A surface that mixes exposed hydrophobic side chains, available backbone groups and positive charges poses a chemical problem: a binder must cover the oily patches while supplying partners for the polar groups it buries. The site considered here, on a PPOX class F420-dependent oxidoreductase from Catellatospora, combined all three, with aromatic residues on strands, leucines along a helix, and lysine and arginine nearby.

Target sequence: MPTVADLEFGNYLLVTTFRKDGRAVPTPVWAVRDGADIYVWTVTDSGKVKRLRRSSKVTISDCDVRGKVTGPTIPARARLLGPDETAAVRHLLIKKYGLLGRLTLWGSRIRRGLDGTIGVRITDPAA

Starting minibinder, 63 residues: VSLETKRKIVRESRESEDYIQSLAIRVQRFAEDQGLSRKEQEKVYIEVLALFFEEEEEEEENQ

Folding the sequences together gives this model.
């Protein structure tokens, strides 16, 4: 089993969060590696963020564009980021996803403003 | 790419929690299924974004 630091993934990551009753909610998302950690960007007022505020526990796996798992599923922790760190995540996304990334961030900024989206840092679970 | 196909992509993305990122991913999926070039994919995404914002304005007017 790879760690978060060792997990190989392509253009999409399947991030699974959990409802209060324990039911899994898998979501394919754009994700970018920076060093040992993986970063994701999402809508602040979303069920995913509500679930992460209750529990940082997630699983992650490489997936295809349809969310079909294409590698091992591993445990991880997800931490919501502040504004400066979220801005850094946006720059990483632009580098990885090119024009589609720029257009998506532009559209999201117009629709929700900068505070309407938030970065997520995914790390290995605590020892 | 037909208007109906673009409207379907917009409609399906709104059901996602991350609907603008979902919109991008759904366009990438469509482009892969259809064998679109990168330039064609970019054009489709721009057109789909325009429809997305047009439909939001219509919904606001009807509320």
């Amino acid at each position: 089993m790879p760690t978060v630091a060792d997990l190989e993934f392509g253009n999409y990551l399947l991030v699974t969060t959990f409802r209060k009753d324990g039911r899994a909610v898998p979501t394919p998302v754009w994700a970018v590696r920076d060093g040992a950690d993986i970063y994701v960007w999402t809508v602040t007022d979303s069920g995913k963020v509500k679930r992460l505020r209750r529990s940082s526990k997630v699983t992650i796996s490489d997936c295809d564009v349809r969310g079909k798992v294409t590698g091992p599923t591993i445990p991880a922790r997800a931490r919501l980021l502040g504004p400066d760190e979220t801005a850094a995540v946006r720059h990483l996304l632009i580098k990885k996803y090119g024009l589609l990334g720029r257009l998506t961030l532009w559209g999201s900024r117009i629709r929700r403003g900068l505070d309407g989206t938030i970065g997520v840092r995914i790390t290995d679970p605590a020892a | 790419v037909s208007l109906e196909t673009k409207r379907k992509i917009v409609r399906e993305s709104r059901e996602s929690e991350d609907y603008i990122q979902s919109l991008a991913i759904r366009v990438q999926r469509f482009a892969e299924d259809q064998g679109l070039s990168r330039k064609e994919q970019e054009k489709v995404y721009i057109e789909v974004l325009a429809l997305f914002f047009e439909e939001e304005e219509e919904e606001e007017e009807n509320q």

All structures and binding effects were computational estimates, untested by experiment. Each variant carried one substitution in the binder and was compared with the parent sequence, meaning the best design up to that point.

The p.Glu17Pro variant came out behind in the prediction. In a binder loop, Glu17 had rested against the target's Gly47, hydrogen-bonded to the backbone of Lys48 and formed a salt bridge with Arg51. Proline offers no charge and restricts the backbone, and either could have mattered, but the variant could not be placed reliably on the target.

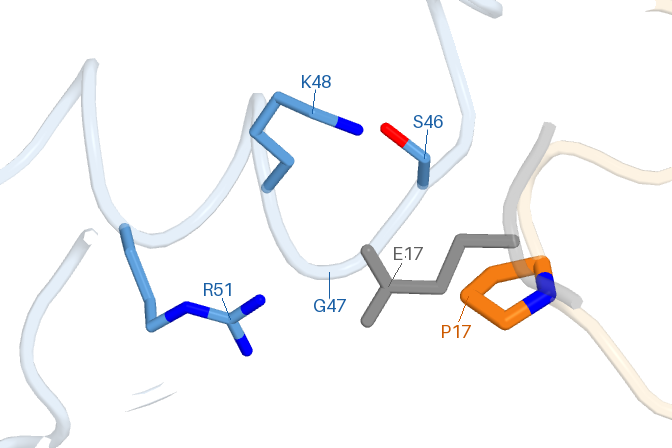
The p.Glu17Pro substitution, with the old side chain in gray, the new one in orange, and target Gly47, Lys48 and Arg51 in blue. Throughout, dashed lines are the polar contacts of just the one model drawn; the discussion ignores those that don't recur across predictions.

With p.Gln21Asn, in the binder's second helix, weaker binding was expected. Gln21 had lain against target Val29, Trp30 and Trp41 and hydrogen-bonded to the backbone of both tryptophans. The new binding geometry was uncertain, but asparagine carries the same amide on a shorter stalk and may have fallen short of those partners.

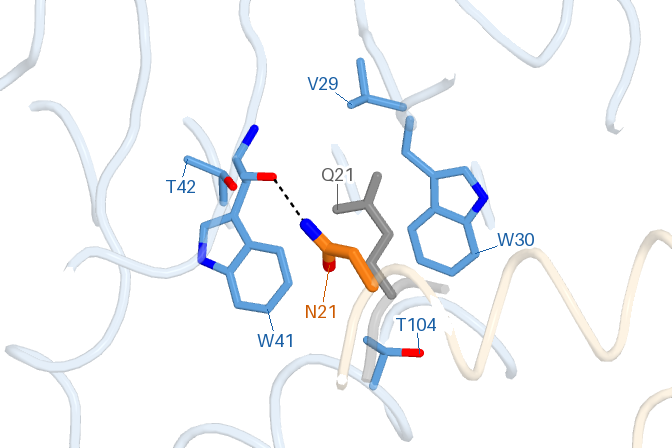
The p.Gln21Asn substitution beside target Val29, Trp30 and Trp41.

The loop substitution p.Asp18His also came out behind in the prediction. Asp18 had made hydrogen bonds to target Thr42 and the Val43 backbone, along with a salt bridge to Lys48. A mostly neutral histidine ring would be a poor replacement for that carboxylate, although no dependable arrangement emerged to confirm this.

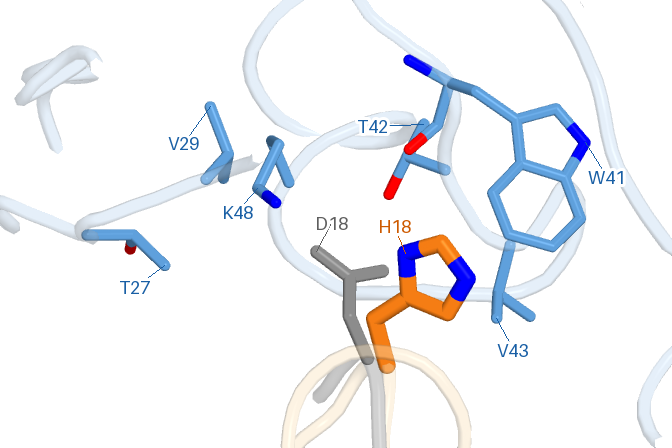
The p.Asp18His substitution near target Thr42, Val43 and Lys48.

Predicted binding was essentially unchanged by p.Ile25Leu, in the second helix. Isoleucine had touched target Tyr12, Val29 and Trp30, whereas leucine kept only Tyr12. Among other shifts, the hydrogen bond to Tyr12 passed from binder Gln28 to Glu32, which may have helped the interface accommodate the new shape. The parent sequence was retained.

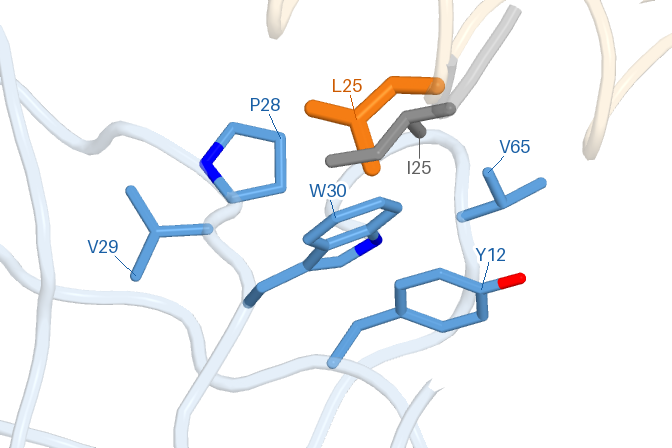
The p.Ile25Leu substitution beside target Tyr12, Val29 and Trp30.

The p.Glu17Gln variant was expected to be a weaker binder, and its position on the target was unresolved. Glutamine preserves the size of glutamate and can still hydrogen-bond, but it cannot form the salt bridge to target Arg51. Together with the proline result, this suggested that the negative charge mattered.

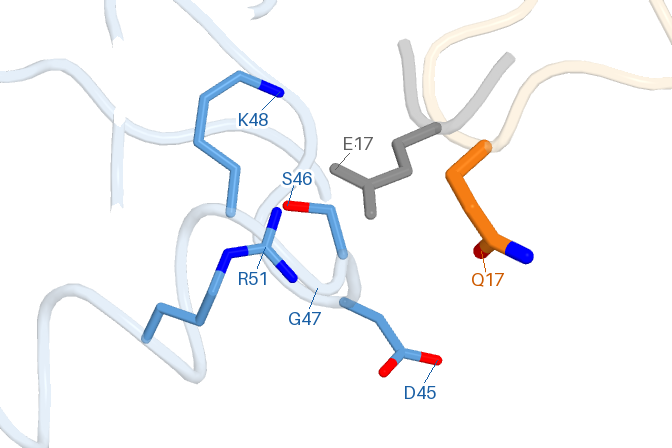
The p.Glu17Gln substitution near target Gly47, Lys48 and Arg51.

The p.Asp18Glu variant came out about level in the prediction and was not kept. The longer acid preserved the hydrogen bond to target Thr42 and the salt bridge to Lys48 but lost the bond to the Val43 backbone, while binder Phe52 gained contact with Arg111. Keeping the charge plausibly explained why glutamate was tolerated where histidine was not.

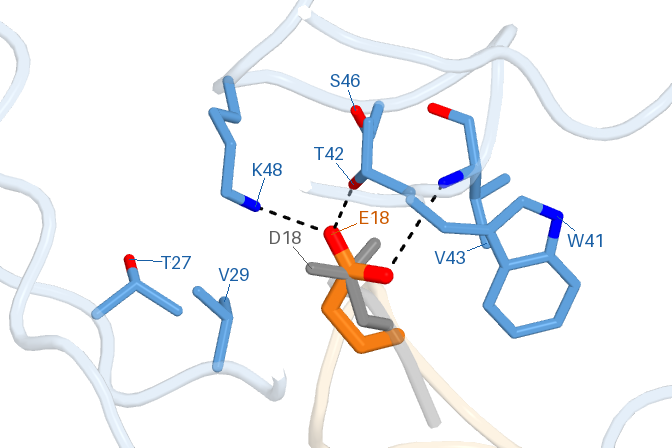
The p.Asp18Glu substitution near target Thr42, Val43 and Lys48.

With p.Ile20Leu, the design came out ahead in the prediction and became the parent sequence. From the second helix, Ile20 had touched target Thr104, Ser108 and Arg111; leucine instead settled against Gly107 and Ser108, and binder Tyr45 lost its packing against Thr104. The contacts alone did not explain the gain. Leucine generally suits helices better, and its branch may have fitted the space left by the target's glycine.

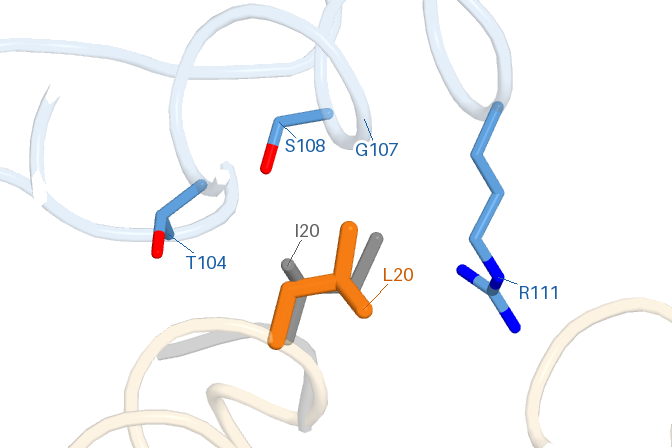
The p.Ile20Leu substitution beside target Thr104, Gly107, Ser108 and Arg111.

Tried on this Leu20 background, p.Gln21Asn was expected to be a much weaker binder. Gln21 had still been bonded to the backbone of target Trp30 and Trp41, and the shorter amide again yielded no trustworthy complex. The repetition supported the idea that reach mattered here.

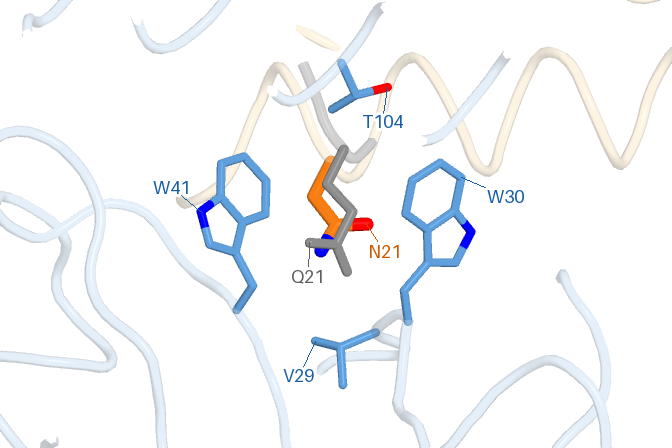
The p.Gln21Asn substitution beside target Trp30 and Trp41.

On the same background, p.Glu17Pro came out behind in the prediction. Glu17 had by then been touching target Ser46 and Gly47 and pairing with both Lys48 and Arg51. Proline could replace neither salt bridge, a likely cost, though its own contacts could not be established.

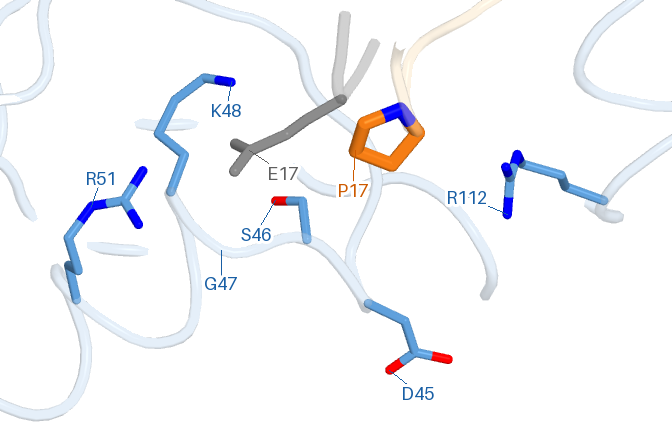
The p.Glu17Pro substitution near target Ser46, Gly47, Lys48 and Arg51.

Weaker binding was expected for p.Gln21Met. Methionine roughly matches the length of glutamine but lacks the amide that had engaged the backbone of target Trp30 and Trp41. Its placement was uncertain, yet the result suggested that length without suitable polarity was insufficient.

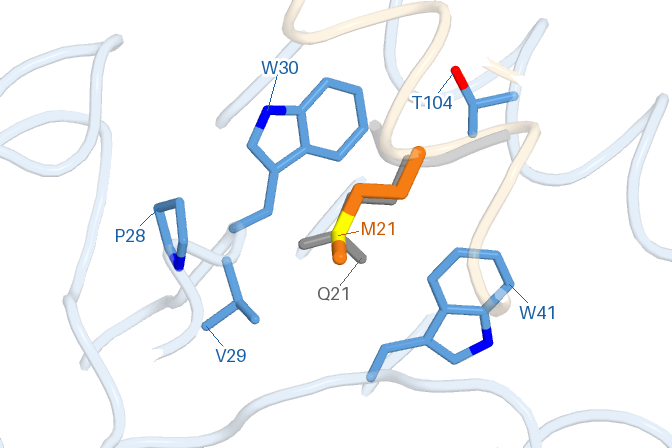
The p.Gln21Met substitution beside target Trp30 and Trp41.

The p.Ile25Met variant was expected to be a stronger binder and became the parent sequence. Methionine kept isoleucine's contacts with target Tyr12, Val29 and Trp30 and extended to Pro28 and Val65. Its long, flexible chain probably covered this hydrophobic patch more fully than either branched residue. Elsewhere, binder Glu17 lost its salt bridge to Lys48 and gained a backbone hydrogen bond to Arg112, while binder Ile46 lost contact with Leu103.

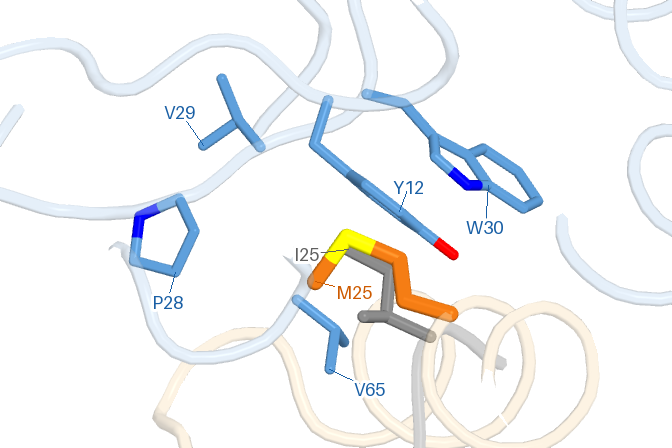
The p.Ile25Met substitution among target Tyr12, Pro28, Val29, Trp30 and Val65.

At the same position, p.Met25Val came out far behind in the prediction, with no convincing placement on the target. Valine is hydrophobic too, but was probably too short to span the patch from target Tyr12 to Val65 as methionine had.

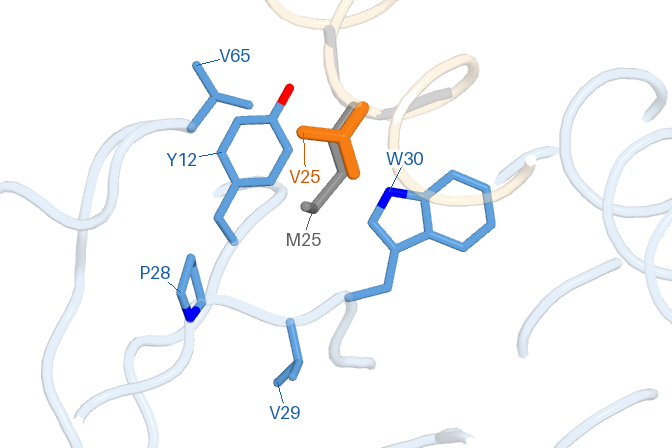
The p.Met25Val substitution among target Tyr12, Pro28, Val29, Trp30 and Val65.

In the binder's third helix, p.Tyr45Glu was expected to weaken binding greatly. Tyr45 had covered target Leu100 and Leu103 and hydrogen-bonded to Thr104. The variant's contacts were unresolved, but exchanging an aromatic ring for a charge beside two leucines would sacrifice packing and make burial costly.

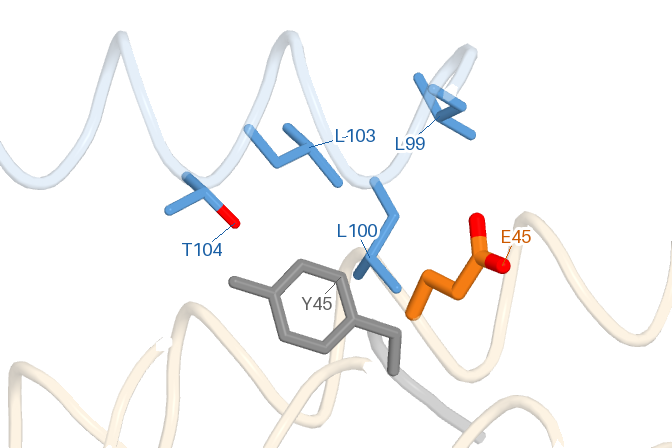
The p.Tyr45Glu substitution beside target Leu100, Leu103 and Thr104.

The p.Gln21Ile variant came out far behind in the prediction and could not be positioned with confidence. Glutamine had both touched and hydrogen-bonded to target Trp30 and Trp41. Isoleucine, short and nonpolar, lacked both the reach and the amide that the other substitutions here had pointed to.

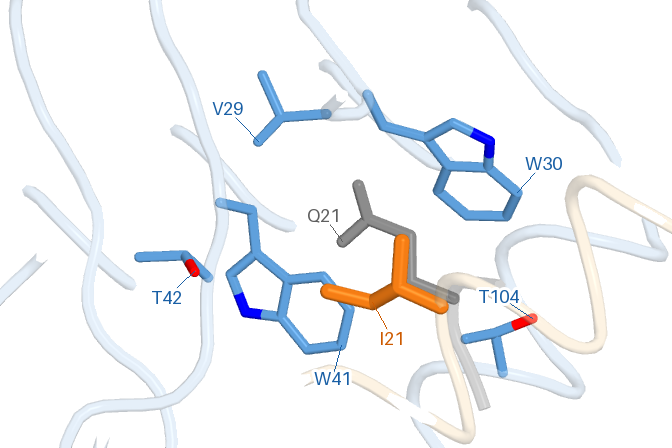
The p.Gln21Ile substitution beside target Trp30 and Trp41.

Introduced alongside Leu20 and Met25, p.Asp18Glu came out far ahead in the prediction and became the parent sequence. Glutamate kept the hydrogen bond to target Thr42 and the salt bridge to Lys48, gave up Val43 and reached Thr27. Farther away, binder Glu57 and Glu60 gained salt bridges to Arg111, while the Glu17 bond to Arg112 and the Leu49 contact with Trp106 disappeared. The benefit may have come from a resettling of the whole binder. Since this substitution had earlier been neutral, its value apparently depended on the surrounding sequence.

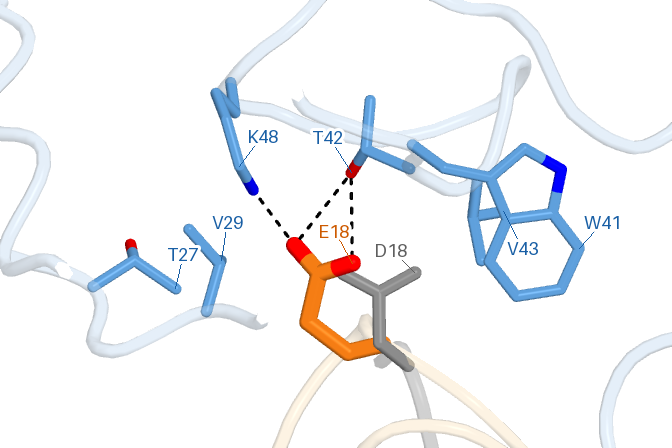
The p.Asp18Glu substitution near target Thr27, Thr42, Val43 and Lys48.

The p.Tyr45Met variant was expected to be a much weaker binder. Methionine still touched target Leu100 and Leu103 but lost the hydrogen bond to Thr104. The third helix's other contacts shifted too: binder Leu49 gained Leu103, Phe53 traded Trp106 for Ile110, and Glu57 and Glu60 lost their salt bridges to Arg111. Tyrosine's ring and hydroxyl together may have held this helix in place, a combination that neither methionine nor glutamate offered.

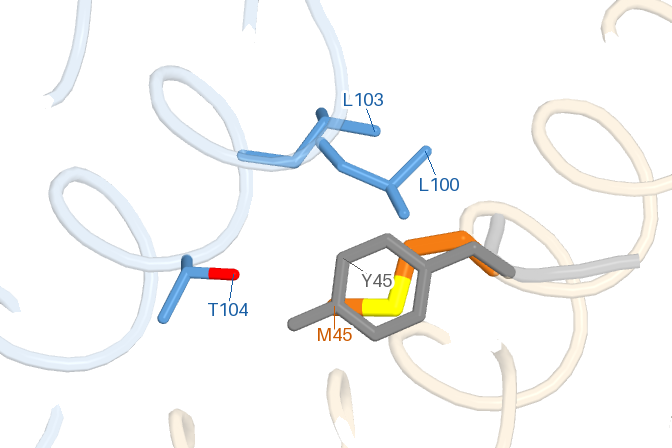
The p.Tyr45Met substitution beside target Leu100, Leu103 and Thr104.

The best design overall carried p.Ile20Leu, p.Ile25Met and p.Asp18Glu. It came out far ahead of the starting minibinder in the prediction, with a confidently modeled interface.

Final sequence: VSLETKRKIVRESRESEEYLQSLAMRVQRFAEDQGLSRKEQEKVYIEVLALFFEEEEEEEENQ

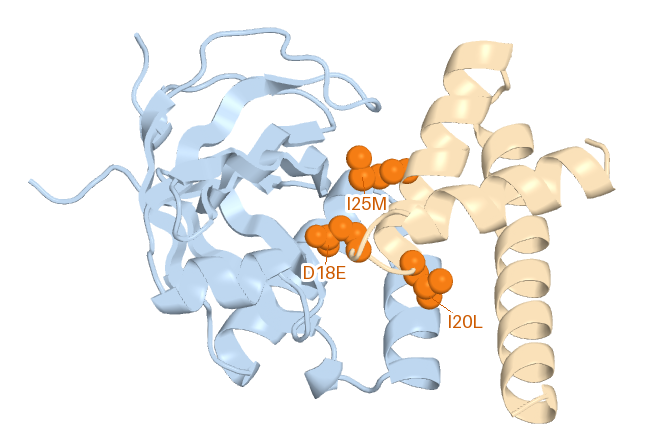
The final complex, with the target in pale blue, the binder in pale orange, and the side chains that differ from the start as orange spheres.

The predictions favored a binder with glutamine at position 21 to meet the backbone of target Trp30 and Trp41, a long hydrophobic methionine at 25 for the patch around Tyr12 and Val65, and leucine at 20 against Gly107 and Ser108. Tyrosine at 45 was preferred for covering target Leu100 and Leu103 while bonding to Thr104. The binder's loop did best with acids: glutamate at 18, paired with target Lys48, once Leu20 and Met25 were present, and glutamate at 17, although its salt bridges were absent from the final model. Binder Glu56, Glu57 and Glu60 also paired with target Arg111, but were never varied. The changes to avoid, according to the predictions, were removing either loop charge, shortening or removing the amide at 21, shrinking position 25 to valine, and replacing Tyr45 with a side chain that offered only polarity or only hydrophobic contact.